# An antibody Fv against a BrnT family toxin, edit by edit

Our target was a BrnT family toxin: MKIIWDEPKRLANLHKHGFDFANVVDFRWETAIIDASHSRRMKAIGYYADGTAVVIFATLGTEAMSIISFRPASSKERKALHGH

The starting Fv, numbered sequentially along each chain, was: VH: QVQLVESGGGVVRPGRSLRLSCAASGFTVGDYNMNWVRQAPGKGLEWVAYIAFIETNRYYRDSVKGRFTISRDDSKNTLYLQMNSLRTEDTAVYYCAREQPVLLPNGTVYYYFDVWGLGTTVTVSS VL: DIVMTQSPLSLSVTPGEPASISCRSSQSLVDDDGDTFLDWYLQKPGHSPQLLIYLGSERASGVPDRFSGSGSGTEYTLKISRVEAEDVGVYYCMQVLDLPLTFGQGTKLEIK

The structures and binding outcomes here were all predicted, with no affinity measurements behind them.

## The light-chain loops and heavy CDR3

Round 1 paired edits in light CDR1 and CDR3, F37Y/L97M, and predicted binding stayed about the same. Light Tyr37 rested against target Ser39, just as the phenylalanine had. Light Met97 kept a backbone hydrogen bond to target Ser39, but lost the one to Arg40 and the leucine's packing against His38 and Ser39. Those losses seemed to cost little overall, and the starting design remained the current lead.

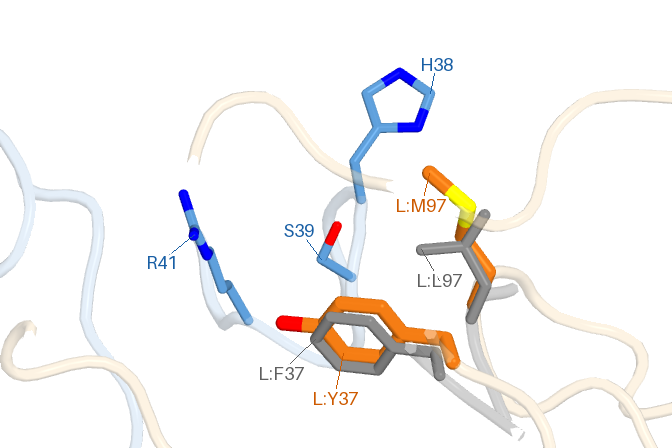
Light F37Y/L97M is shown near target His38, Ser39 and Arg41, with old side chains in gray, new ones in orange and target residues in blue. These views use one predicted model apiece and draw its polar contacts as dashes; the text follows the consensus of the predictions, so the two can differ.

Round 2 made V109L in heavy CDR3, which was predicted to diminish binding sharply. Heavy Val109 had lain against a target strand, at Ala58, Thr59 and Leu60. With leucine, the complex could not be modelled reliably, so we had no new contacts to inspect. Leucine reaches farther than valine and may not have fitted against the strand, but that was only an inference. The valine stayed.

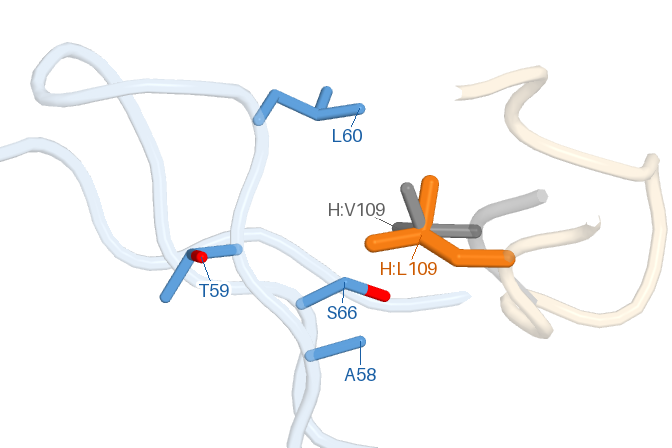
Heavy V109L is shown with target Ala58, Thr59, Leu60 and Ser66.

In round 3, D31R reversed a charge in light CDR1, and the modelled interaction got much weaker. Light Asp31 had formed a salt bridge with target Arg41, and the edit put a positive charge beside that same arginine. Light Phe37 and Leu97 also lost their packing against target Ser39. Repulsion between like charges was the natural reading, and the edit was dropped.

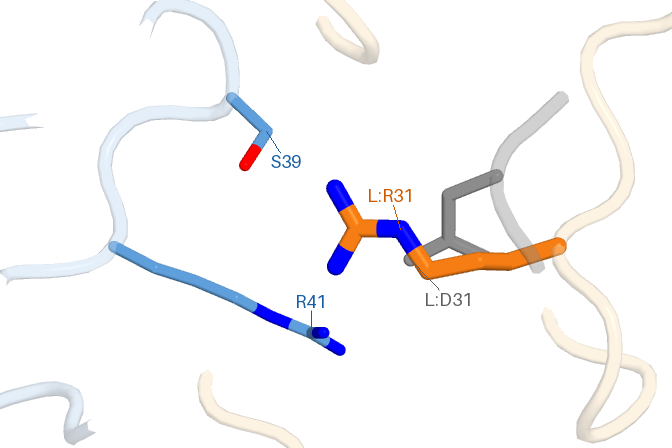
Light D31R appears beside target Ser39 and Arg41.

Round 4 took light L97M by itself, with no real change in predicted binding. The methionine again gave up the packing against target His38 and Ser39, while its backbone still hydrogen-bonded to Ser39 and Arg40. That suggested the main chain mattered more here than the leucine side chain. We still had the starting design as the current lead.

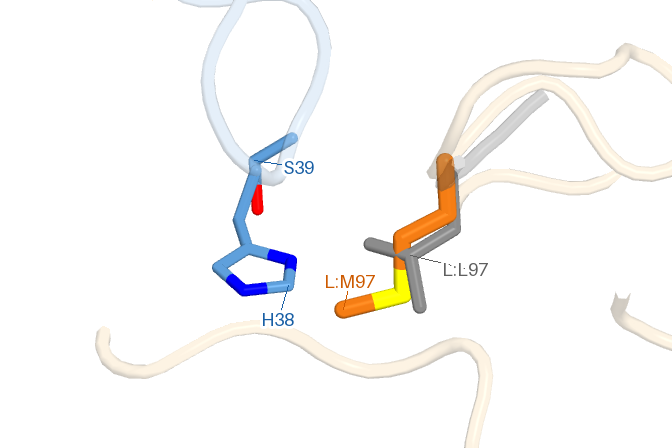
Light L97M is drawn with target His38 and Ser39.

## Heavy CDR2 and the target's strands

Round 5 brought us to heavy CDR2, where N57V was computed to be favorable. Heavy Asn57 had hydrogen-bonded to the backbone of target Ile34 and leaned on Met42. The valine gave up that bond and settled across Ile34, Asp35, Ala36 and Met42. Nearby, heavy Ile54 gained contact with target Phe57, while heavy Tyr59 lost its hydrogen bonds to target Asp35 and Ala36.

So why might that trade have paid? A polar group must shed water before it can bond to a partner, and covering this largely nonpolar patch with a nonpolar side chain was probably worth more. The variant became the current lead.

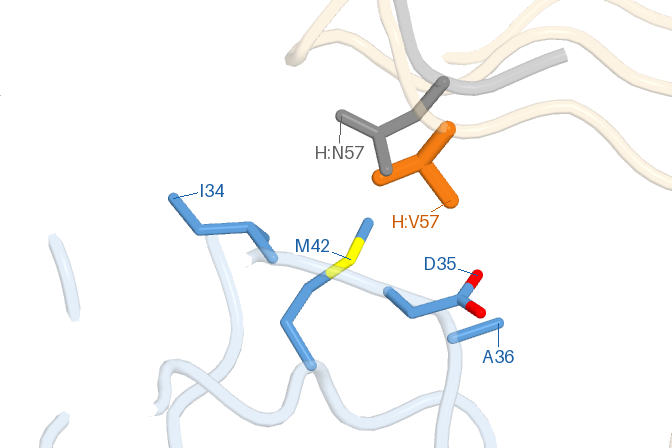
Heavy N57V is shown against target Ile34, Asp35, Ala36 and Met42.

Round 6 put heavy I54K into the same loop, and the modelled interaction held about level. The isoleucine had touched target Ile34 and Phe57, whereas the lysine found no lasting partner. You might have expected a penalty for losing that hydrophobic packing, and the contacts did not explain its absence. The edit was not kept.

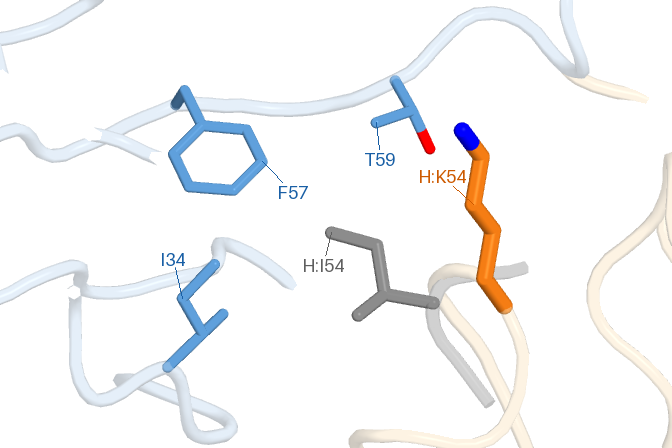
Heavy I54K appears with target Ile34, Phe57 and Thr59.

In round 7 came heavy F53V, which was predicted to boost binding. The phenylalanine had spread over target Met1, Thr59, Gly61 and Thr62, while the valine touched only the loop residues Gly61 and Thr62. Heavy Asp31, meanwhile, went from simply touching target Thr62 to hydrogen-bonding with it. Perhaps the smaller side chain let this loop sit more comfortably against the antibody. F53V joined N57V in the current lead.

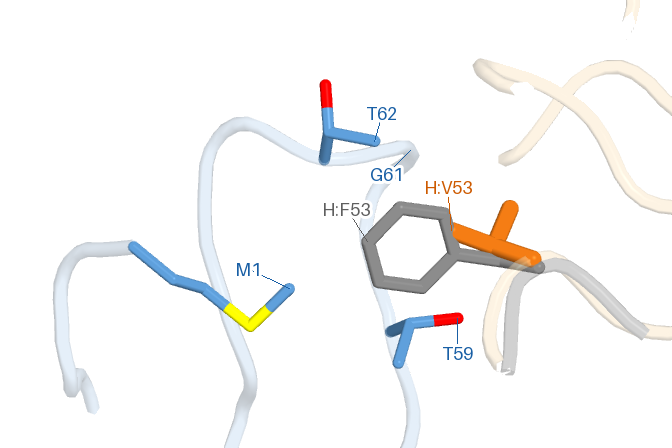
Heavy F53V is drawn beside target Met1, Thr59, Gly61 and Thr62.

## Target Ser39 and the reach of heavy CDR3

Round 8 tried light F37Y alone, and it was computed to be roughly neutral. In the current lead, light Phe37 had no persistent contact with the target, and the tyrosine only grazed target Ser39. The added hydroxyl apparently found little to do, so the phenylalanine stayed.

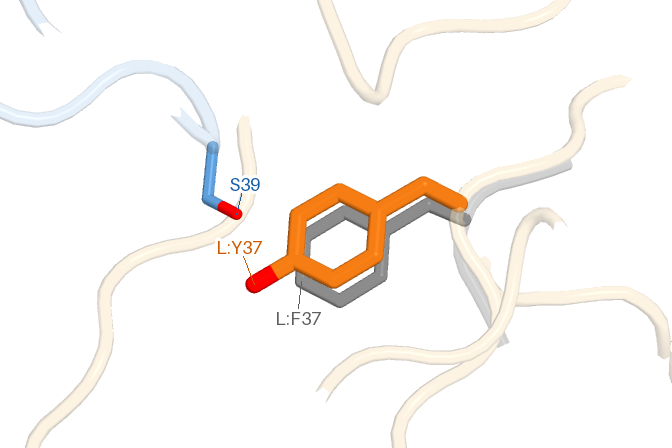
Light F37Y is shown next to target Ser39.

With N106D in heavy CDR3, round 9 left predicted binding essentially unchanged. Asparagine and aspartate each hydrogen-bonded through their backbone to Lys9, on a target helix. An acid near a lysine might look promising, but no salt bridge appeared, and the backbone bond did not call for a charged side chain. The current lead stood.

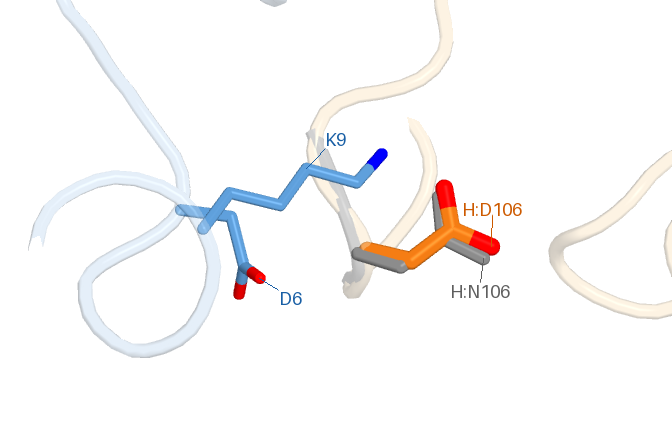
Heavy N106D appears near target Asp6 and Lys9.

Round 10 moved two residues along to heavy T108W, and the modelled interaction got weaker. The threonine had only brushed target Lys9 and Arg41. The tryptophan pressed against Arg41, and light Leu101 gained contact with target Arg40, so lost contacts were not the obvious cause. One possibility was that a bulky ring crowded these charged groups or screened them from water. The edit was set aside.

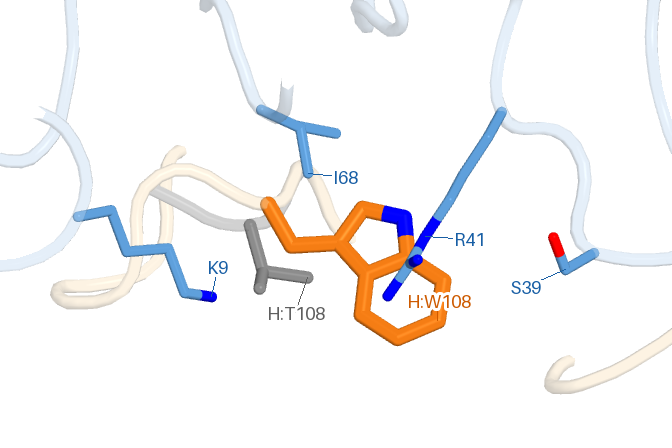
Heavy T108W is drawn among target Lys9, Ser39, Arg41 and Ile68.

Round 11 combined heavy V53T/V109Y, and the pair was computed to be strongly unfavorable. Heavy Thr53 stayed against target Gly61, left Thr62 and hydrogen-bonded to Thr59. Heavy Tyr109 covered target Ala58 and Leu60, as the valine had, and reached Thr59 and Ser66 too. But the rest of heavy CDR3 suffered: Leu103 came away from target Ile4 and Leu60, and heavy Asn106 lost its bond to target Lys9.

A large residue at heavy position 109 may have pried the loop off, which would agree with round 2. Since V53T was never tried alone, we could not divide the blame. Neither edit went forward.

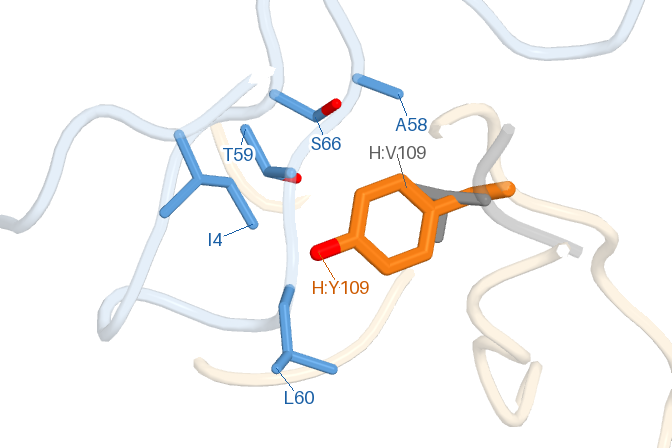
Heavy V109Y is shown with target Ile4, Ala58, Thr59, Leu60 and Ser66.

## The CDR1 loops and the target's arginines

Round 12 made D31S in heavy CDR1, and predicted binding hardly moved. The aspartate's hydrogen bond to target Thr62 gave way to faint contact between the serine and Gly61 and Thr62. That bond therefore looked dispensable, a reason not to credit it for the gain in round 7. The current lead kept its aspartate.

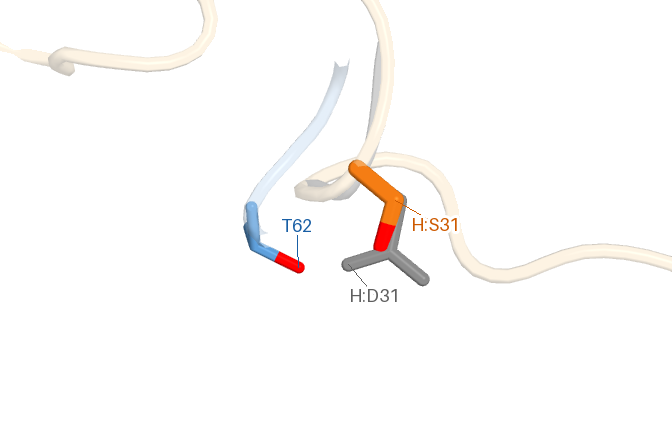
Heavy D31S appears beside target Thr62.

Heavy N33W/I54Y, spanning CDR1 and CDR2 in round 13, was predicted to diminish binding. Heavy Asn33 had just skimmed target Arg40 and Thr59, whereas the tryptophan lay against Arg40 and Met42 and hydrogen-bonded to Thr59. Heavy Tyr54 met target Ile34, Met42 and Phe57, the same partners as the isoleucine. Those contacts did not account for the decline. Crowding by either ring was conceivable, and both edits were discarded.

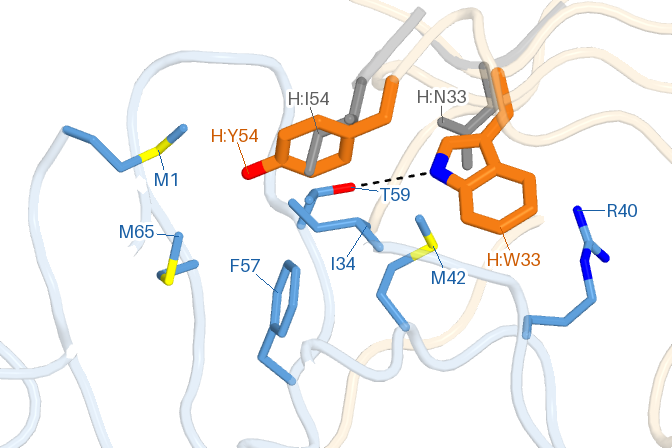
Heavy N33W/I54Y is drawn with target Met1, Ile34, Arg40, Met42, Phe57, Thr59 and Met65.

In round 14, light D31S left the modelled interaction about as strong as before. In the current lead, light Asp31 made only glancing contact with target Arg41, and the serine made none that lasted. The background had changed since round 3, but the comparison suggested that adding arginine there had done more harm than removing the acid. The serine was not carried forward.

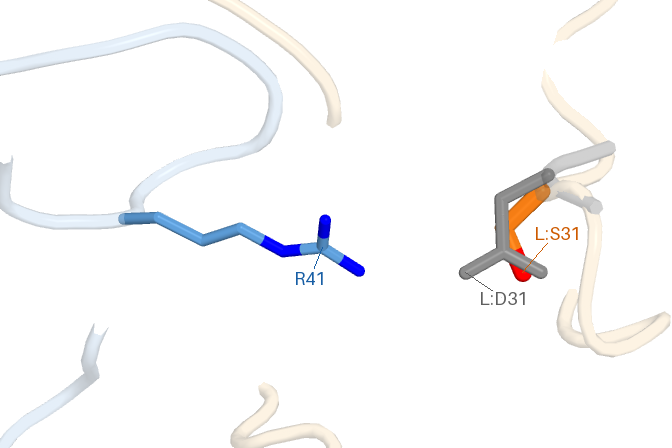
Light D31S is shown near target Arg41.

Round 15 edited both CDR3 loops with heavy T108N/light P100S, and the modelled interaction got stronger. Heavy Asn108 stayed in slight contact with target Lys9 and Arg41 and now also brushed Ile68. Light position 100 had no sustained target contact as either proline or serine. The clearer gains lay elsewhere: heavy Asn35 hydrogen-bonded to target Arg40, and heavy Tyr50 settled against target Ala36 and Arg40. A small shift in the loops could have been responsible, though neither edit could be credited alone. Both entered the current lead.

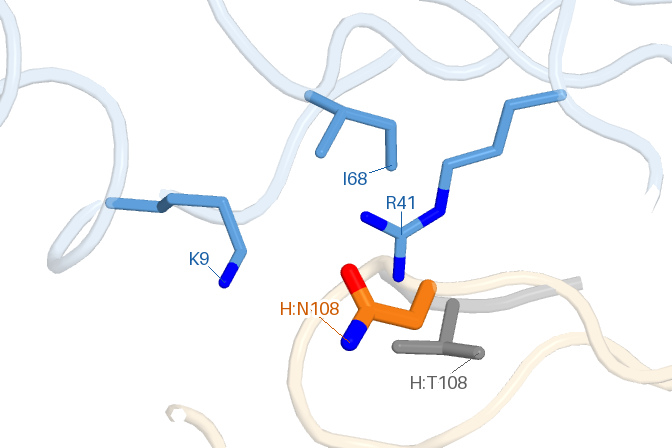
Heavy T108N appears with target Lys9, Arg41 and Ile68.

## The interface as a whole

The best design overall carried heavy F53V/N57V/T108N and light P100S, and its predicted binding was far stronger than that of the starting Fv.

Its sequence was: VH: QVQLVESGGGVVRPGRSLRLSCAASGFTVGDYNMNWVRQAPGKGLEWVAYIAVIETVRYYRDSVKGRFTISRDDSKNTLYLQMNSLRTEDTAVYYCAREQPVLLPNGNVYYYFDVWGLGTTVTVSS VL: DIVMTQSPLSLSVTPGEPASISCRSSQSLVDDDGDTFLDWYLQKPGHSPQLLIYLGSERASGVPDRFSGSGSGTEYTLKISRVEAEDVGVYYCMQVLDLSLTFGQGTKLEIK

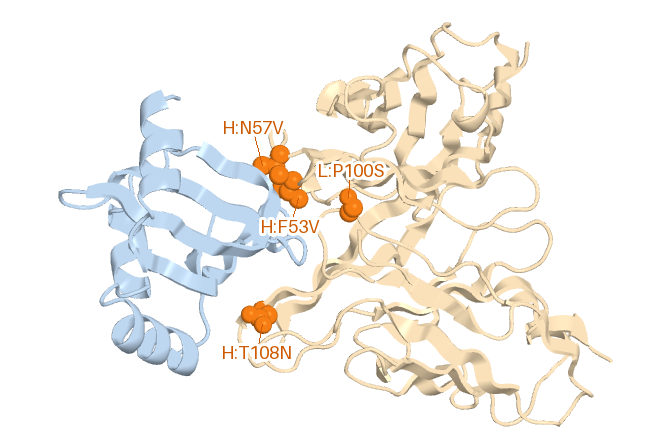
The whole final complex is shown with the target in pale blue, the binder in pale orange and the side chains that differ from the start as orange spheres.

So what did this target want? Along its strands and the adjoining loop, the predictions favored compact nonpolar side chains. Heavy Val57 covered target Ile34 through Ala36 and Met42, heavy Val53 met target Gly61 and Thr62, and heavy Val109 sat on target Ala58 and Leu60. Heavy Pro101 and Leu103, which were never varied, also gathered around that leucine.

At the target's basic residues, the favored design supplied acidic and polar partners. Target Arg40 formed a salt bridge with heavy Glu99 and a hydrogen bond with heavy Asn35, with heavy Tyr50 and Tyr111 alongside. Light Asp31 and Asp33 paired with target Arg41 and Lys9, respectively, although serine had been tolerated at light position 31. Heavy Asn108 and light Ser100 were favored as a pair, while the single edits at heavy positions 31, 54 and 106 and light positions 37 and 97 made little difference.

The predictions argued against a positive charge facing target Arg41, side chains larger than valine at heavy position 109, tryptophan at heavy position 108, and large aromatics at heavy positions 33 and 54 together. On this surface, they favored a modest side chain that fitted over a large one that merely touched more.